Scientist: The target is a DUF1330 domain-containing protein from Phaeobacter.

Target sequence: MVYAYVNLPITNPDSFAAYREKAGAALAKHGVRVVTSSPQQRVIEGSRDETGVGVILEFDSTEAALGWINDEELKEVHGLRQAAGNGAITLLG

Starting minibinder: SSELREMRRFHRRMGRLLRRIERLEPVMSEDDRITYEVGVYLFNNLRRLLRRSEGAEEPSPRVRQAYRNAVRWFRKLARMHRRLERLAQ

All structures and binding effects discussed here are computed predictions rather than measurements.

The first trial changes binder Tyr41 to Ser and Trp73 to Tyr. What happens?

Colleague: Predicted binding is far weaker. In the starting design, Tyr41 on helix 2 hydrogen-bonds to the target's Ile10 backbone and rests against Ile10, Pro39, Gly52 and Val53. Trp73 on helix 3 covers target Pro13, Asp14 and Ala17. The variant cannot be placed reliably, so lost packing is only a likely cause, and neither swap can be singled out. The start remains the reference, the best design so far.

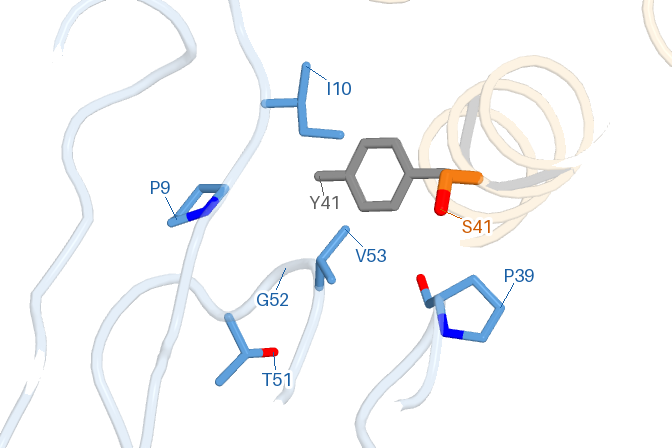
Binder Tyr41 to Ser, overlaid on the earlier pose, with the old side chain gray, the new one orange, and target residues including Ile10, Pro39 and Val53 blue. Each close-up shows one of several predicted models, with close polar atoms joined by dashes; the discussion ignores those that don't recur across predictions.

Scientist: What about binder Arg72 to Asn?

Colleague: The swap is predicted to be neutral. This helix 3 position gives up its salt bridge to target Asp14 and gains no lasting contact, which suggests the bridge contributes little. The reference stays.

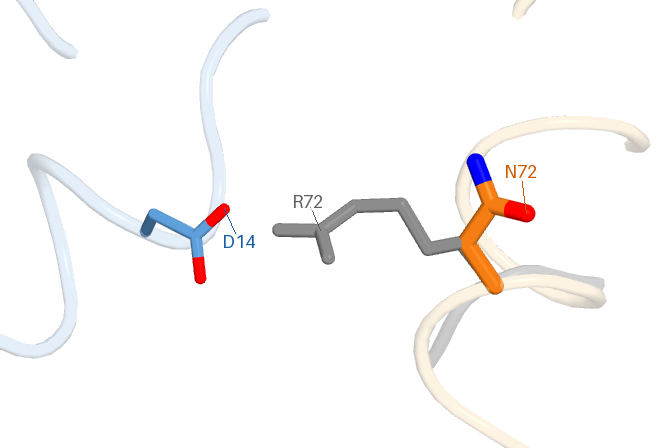
Binder Arg72 to Asn beside target Asp14.

Scientist: And Ile34 to His, on the binder's helix 2?

Colleague: Predicted affinity is much lower, and Ile34 stays. It lies against target Ala17, Arg20 and Glu21, whereas the histidine variant has no dependable bound structure. A polar ring probably fits poorly against alanine and the carbon stems of those charged side chains.

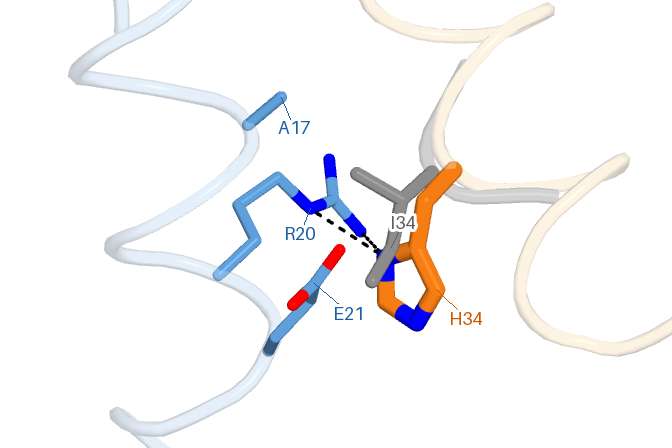
Binder Ile34 to His near target Ala17, Arg20 and Glu21.

Scientist: How does the binder fare with Tyr41 to Asn and Gln65 to Arg?

Colleague: It underperforms in silico. Asn41 still meets target Ile10, Gly52 and Val53, but its backbone hydrogen bond partner shifts from Ile10 to Pro39. Arg65 loses glutamine's faint contact with target Thr11. Elsewhere, binder Arg48 gains contacts with target Asp49 and Glu50, while binder Trp73 leaves Asp14. Either swap could be responsible, and neither is kept.

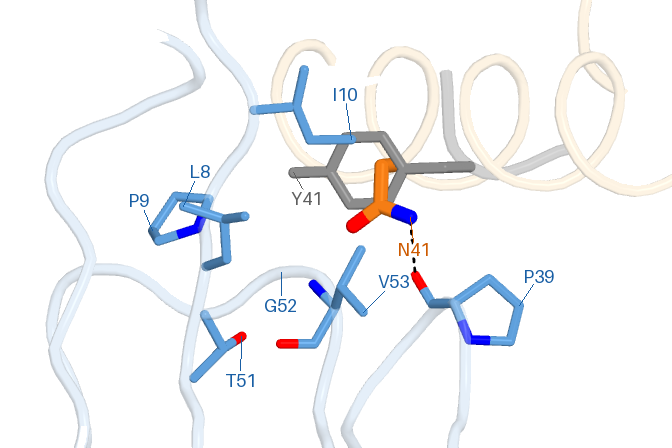
Binder Tyr41 to Asn among target Ile10, Pro39, Gly52 and Val53.

Scientist: What comes of binder Asn45 to Gln with Arg48 to Ala?

Colleague: The modelled interaction gets much stronger, and this becomes the reference. Asn45 has no stable partner, but Gln45 hydrogen-bonds to the target's Ile10 backbone and nestles against Ile10 and Thr51. Ala48 also sits against target Thr51, where arginine only grazes Glu50 and Thr51.

Along helix 2, binder Val38 gains target Ala17, and binder Leu42 gains Ile10. Binder Tyr41 picks up Phe16 while losing Gly52 and its own hydrogen bond to Ile10. Glutamine's extra reach and alanine's small size may let the helix settle better, though their shares cannot be separated.

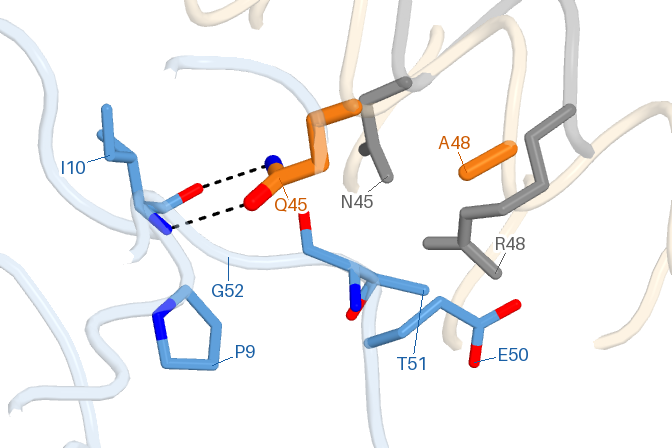
Binder Asn45 to Gln and Arg48 to Ala near target Ile10, Glu50 and Thr51.

Scientist: On that background, what does binder Arg47 to Lys do?

Colleague: Predicted affinity is about the same, so the reference holds. Both positive side chains only brush target Gln40, consistent with a peripheral position.

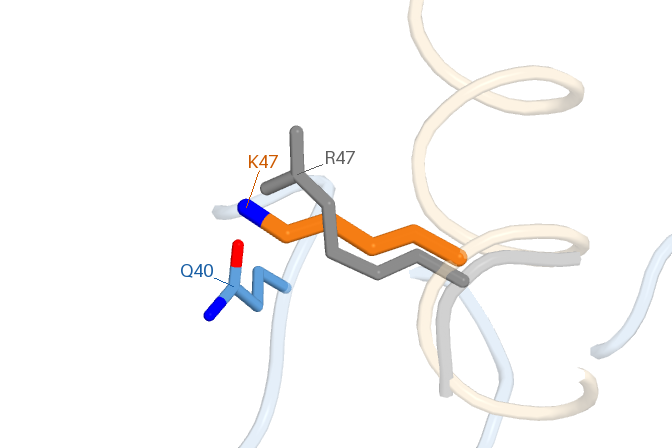
Binder Arg47 to Lys beside target Gln40.

Scientist: And binder Arg52 to Tyr together with Asn69 to Lys?

Colleague: The pair is predicted to be strongly deleterious and is dropped. Asn69 on helix 3 hydrogen-bonds to the target's Thr11 backbone and leans on Pro13, while lysine scarcely reaches either. Tyr52 loses arginine's light contacts with target Arg48, Glu50 and Thr51. Binder Val38 and Gln65 also lose their packing against Phe16 and Thr11, respectively, although binder Arg47 gains a hydrogen bond to Gln40. Losing the short amide's backbone bond is a plausible cause, but this trial does not isolate it.

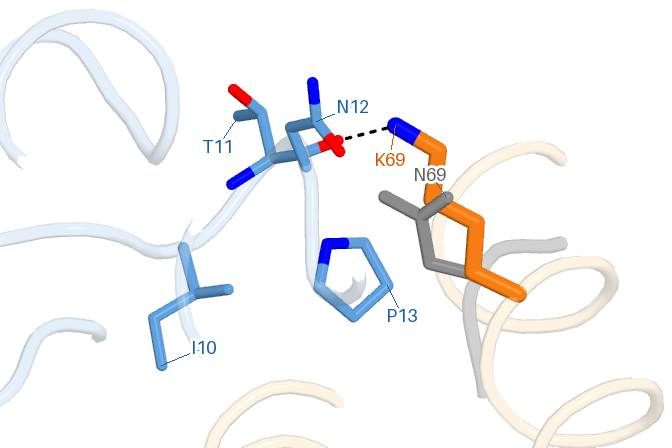
Binder Asn69 to Lys near target Thr11 and Pro13.

Scientist: What about binder Asn44 to Tyr?

Colleague: It outperforms the reference in silico and replaces it. Both residues lie against target Pro39 and Gln40, and tyrosine actually gives up asparagine's hydrogen bond to Gln40. The contacts alone do not explain the gain, though a broad ring may cover this proline-containing loop better.

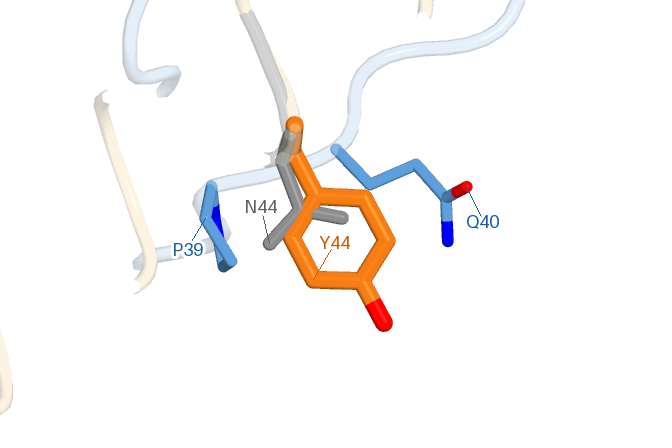
Binder Asn44 to Tyr beside target Pro39 and Gln40.

Scientist: On the binder's helix 3, how do Gln65 to Asn and Trp73 to Met fare?

Colleague: Predicted binding is weaker, so neither carries forward. Gln65 rests on target Thr11, which the shorter asparagine hardly reaches. Met73 keeps none of tryptophan's steady contacts with target Pro13, Asp14 and Ala17, and binder Gln45 slips off Thr51. Reduced coverage at either swapped position could account for it.

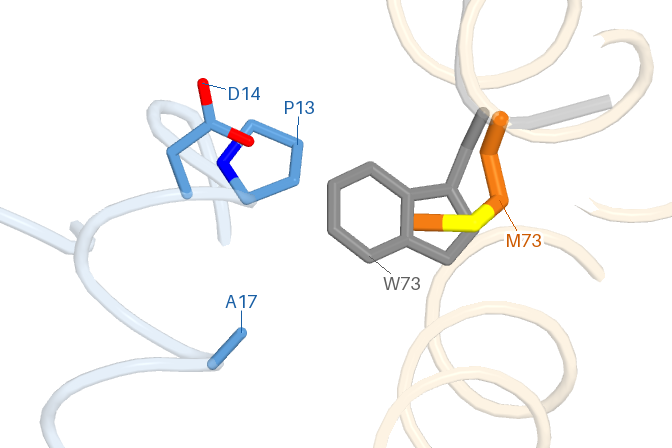
Binder Trp73 to Met near target Pro13, Asp14 and Ala17.

Scientist: What does binder Arg52 to Met do?

Colleague: The modelled interaction is essentially unchanged, and the reference stays. Arg52 on helix 2 now forms a salt bridge with target Asp49, whereas methionine only skims Thr51. That bridge appears dispensable, perhaps because water competes for its charges.

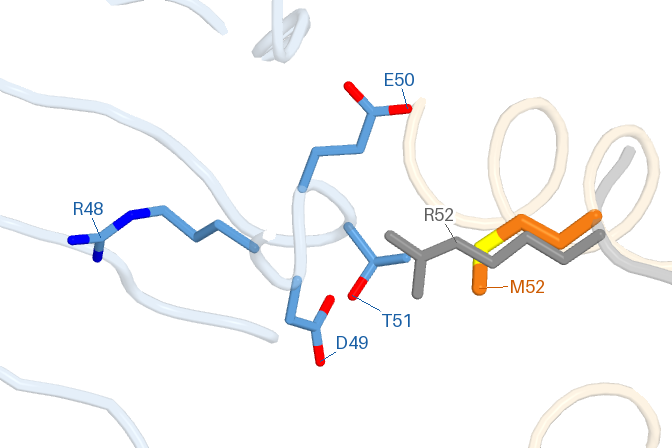
Binder Arg52 to Met beside the target loop from Arg48 to Thr51.

Scientist: And binder Ile34 to Trp with Asn69 to Thr?

Colleague: That variant underperforms by a wide margin in silico and is set aside. No trustworthy pose emerges, so the new contacts are unknown. Tryptophan may crowd isoleucine's place against target Ala17, Arg20 and Glu21, and threonine may miss asparagine's hydrogen bond to the target's Thr11 backbone.

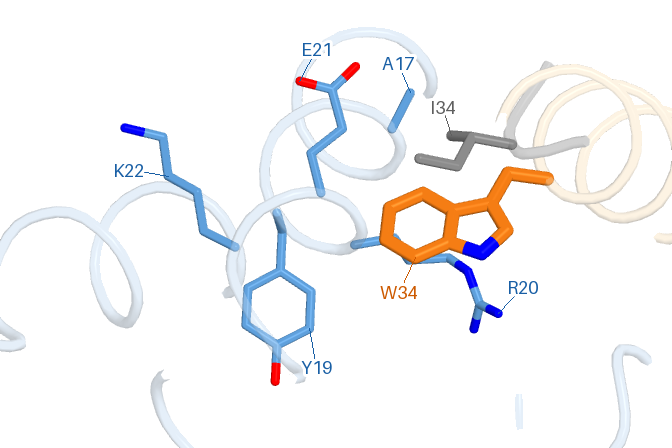
Binder Ile34 to Trp near target Ala17, Arg20 and Glu21.

Scientist: How about binder Arg52 to Lys?

Colleague: Predicted binding holds level. Lysine preserves the charge and the salt bridge to target Asp49. Since methionine does about as well without either, the position seems tolerant. The reference keeps arginine.

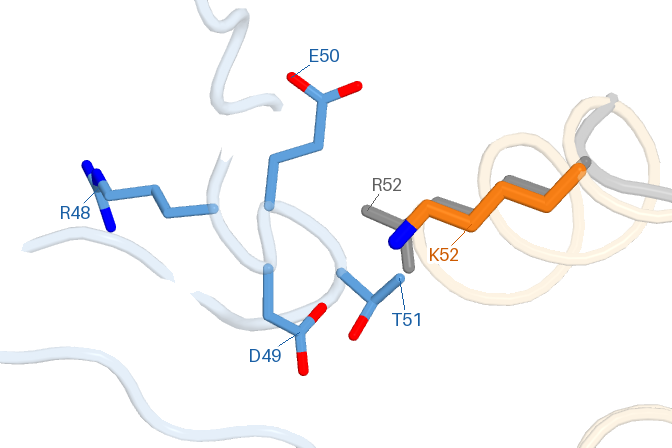
Binder Arg52 to Lys near target Asp49 and its loop neighbours.

Scientist: What happens with binder Leu42 to Trp and Gln45 to Trp?

Colleague: Predicted affinity is far lower, and both swaps are discarded. In the reference, Leu42 fits against target Ile10 and Pro13, while Gln45 bonds to the Ile10 backbone and touches Thr51. The variant has no reliable placement. These bulky rings may hold helix 2 away from the target, besides removing glutamine's amide.

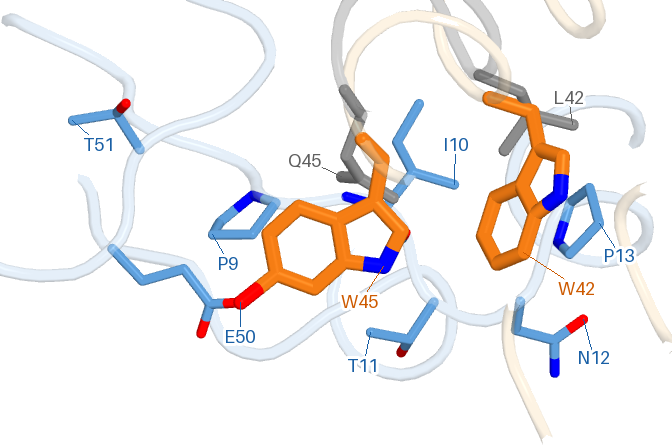
Binder Leu42 to Trp and Gln45 to Trp near target Ile10, Pro13 and Thr51.

Scientist: And binder Leu42 to Tyr with Gln65 to Tyr?

Colleague: The modelled interaction gets much weaker, leaving the reference in place. Tyr42 only grazes target Ile10 and Pro13, and Tyr65 only grazes Thr11, where the original residues pack. Binder Tyr41 gains target Pro9, Gly52 and the Ile10 backbone bond, but leaves Phe16. Binder Ile34 loses Glu21, and binder Val38 loses Ala17. One or both new rings seem to shift the binder off the target's helix.

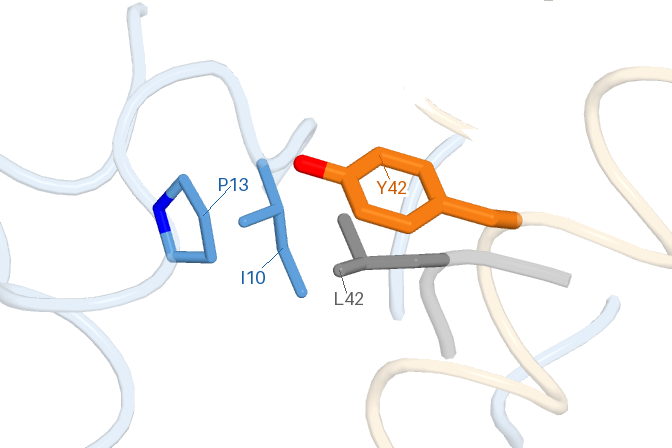
Binder Leu42 to Tyr beside target Ile10 and Pro13.

Scientist: What about binder Tyr41 to Glu with Arg62 to Glu?

Colleague: Together they are predicted to be neutral, and are not adopted. Glu41 keeps tyrosine's contacts with target Phe16, Pro39 and Val53, loses Ile10, and adds a salt bridge to Arg20. On helix 3, Arg62 pairs with target Asp49 and both hydrogen-bonds to and packs against Thr51. Glu62 instead puts a like charge near Asp49, and binder Gln45 loses Thr51 too. A gain may offset a loss, or both effects may be small. Either way, position 41 need not always be aromatic.

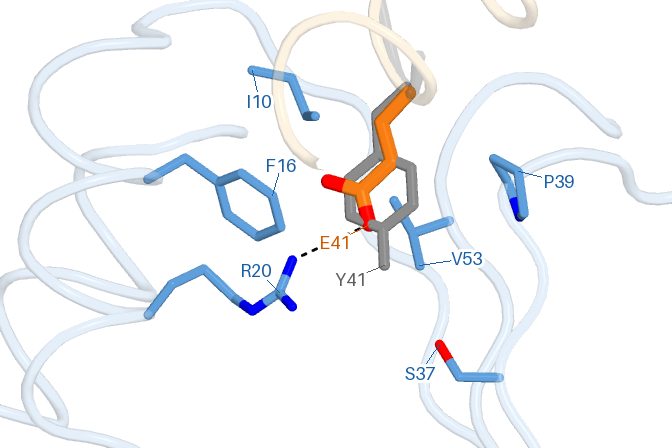
Binder Tyr41 to Glu among target Phe16, Arg20, Pro39 and Val53.

Scientist: How does binder Val38 to Pro fare?

Colleague: It is predicted to be deleterious, so valine stays. Proline touches the same target residues, Phe16 and Ala17, but binder Ile34 loses Arg20, while binder Arg47 gains a hydrogen bond to Gln40. Proline lacks the backbone NH that stabilizes a helix, so it may distort helix 2.

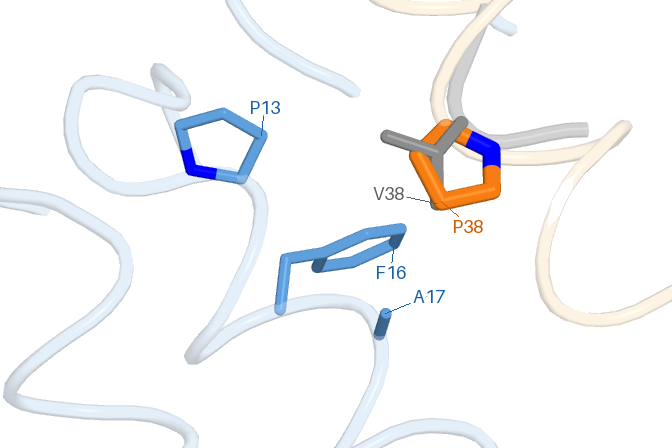
Binder Val38 to Pro near target Pro13, Phe16 and Ala17.

Scientist: Which design ranks best overall?

Colleague: The one carrying Asn44 to Tyr, Asn45 to Gln and Arg48 to Ala. Its predicted binding is far stronger than the start's, and its interface is modelled with confidence.

Final minibinder: SSELREMRRFHRRMGRLLRRIERLEPVMSEDDRITYEVGVYLFYQLRALLRRSEGAEEPSPRVRQAYRNAVRWFRKLARMHRRLERLAQ

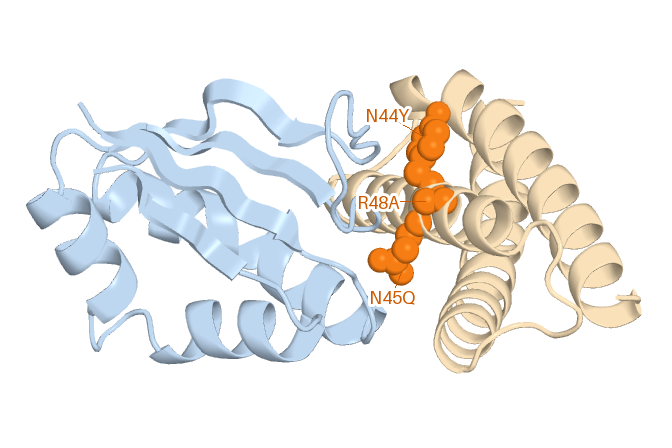
The final complex, with the target pale blue, the binder pale orange, and side chains that differ from the start as orange spheres.

Scientist: So what does this target want from a binder?

Colleague: The predictions favor a closely seated helix 2, with aliphatic Ile34, Val38 and Leu42 against the target surface around Ile10, Pro13, Phe16 and Ala17. They favor binder Tyr44 over target Pro39 and Gln40, and binder Gln45 reaching the Ile10 backbone, in combination with a small Ala48. Binder position 41 seems to need enough reach to meet target Phe16, Pro39 and Val53. On helix 3, the preferred design keeps the amides Gln65 and Asn69 at target Thr11 and the broad Trp73 over Pro13, although that evidence comes from paired swaps.

The salt bridges from binder positions 52 and 72 appear optional. The models disfavor histidine at 34 and proline at 38, as well as the combinations that put large rings at 34, 42 or 45, short polar residues at 41, or smaller side chains at 73.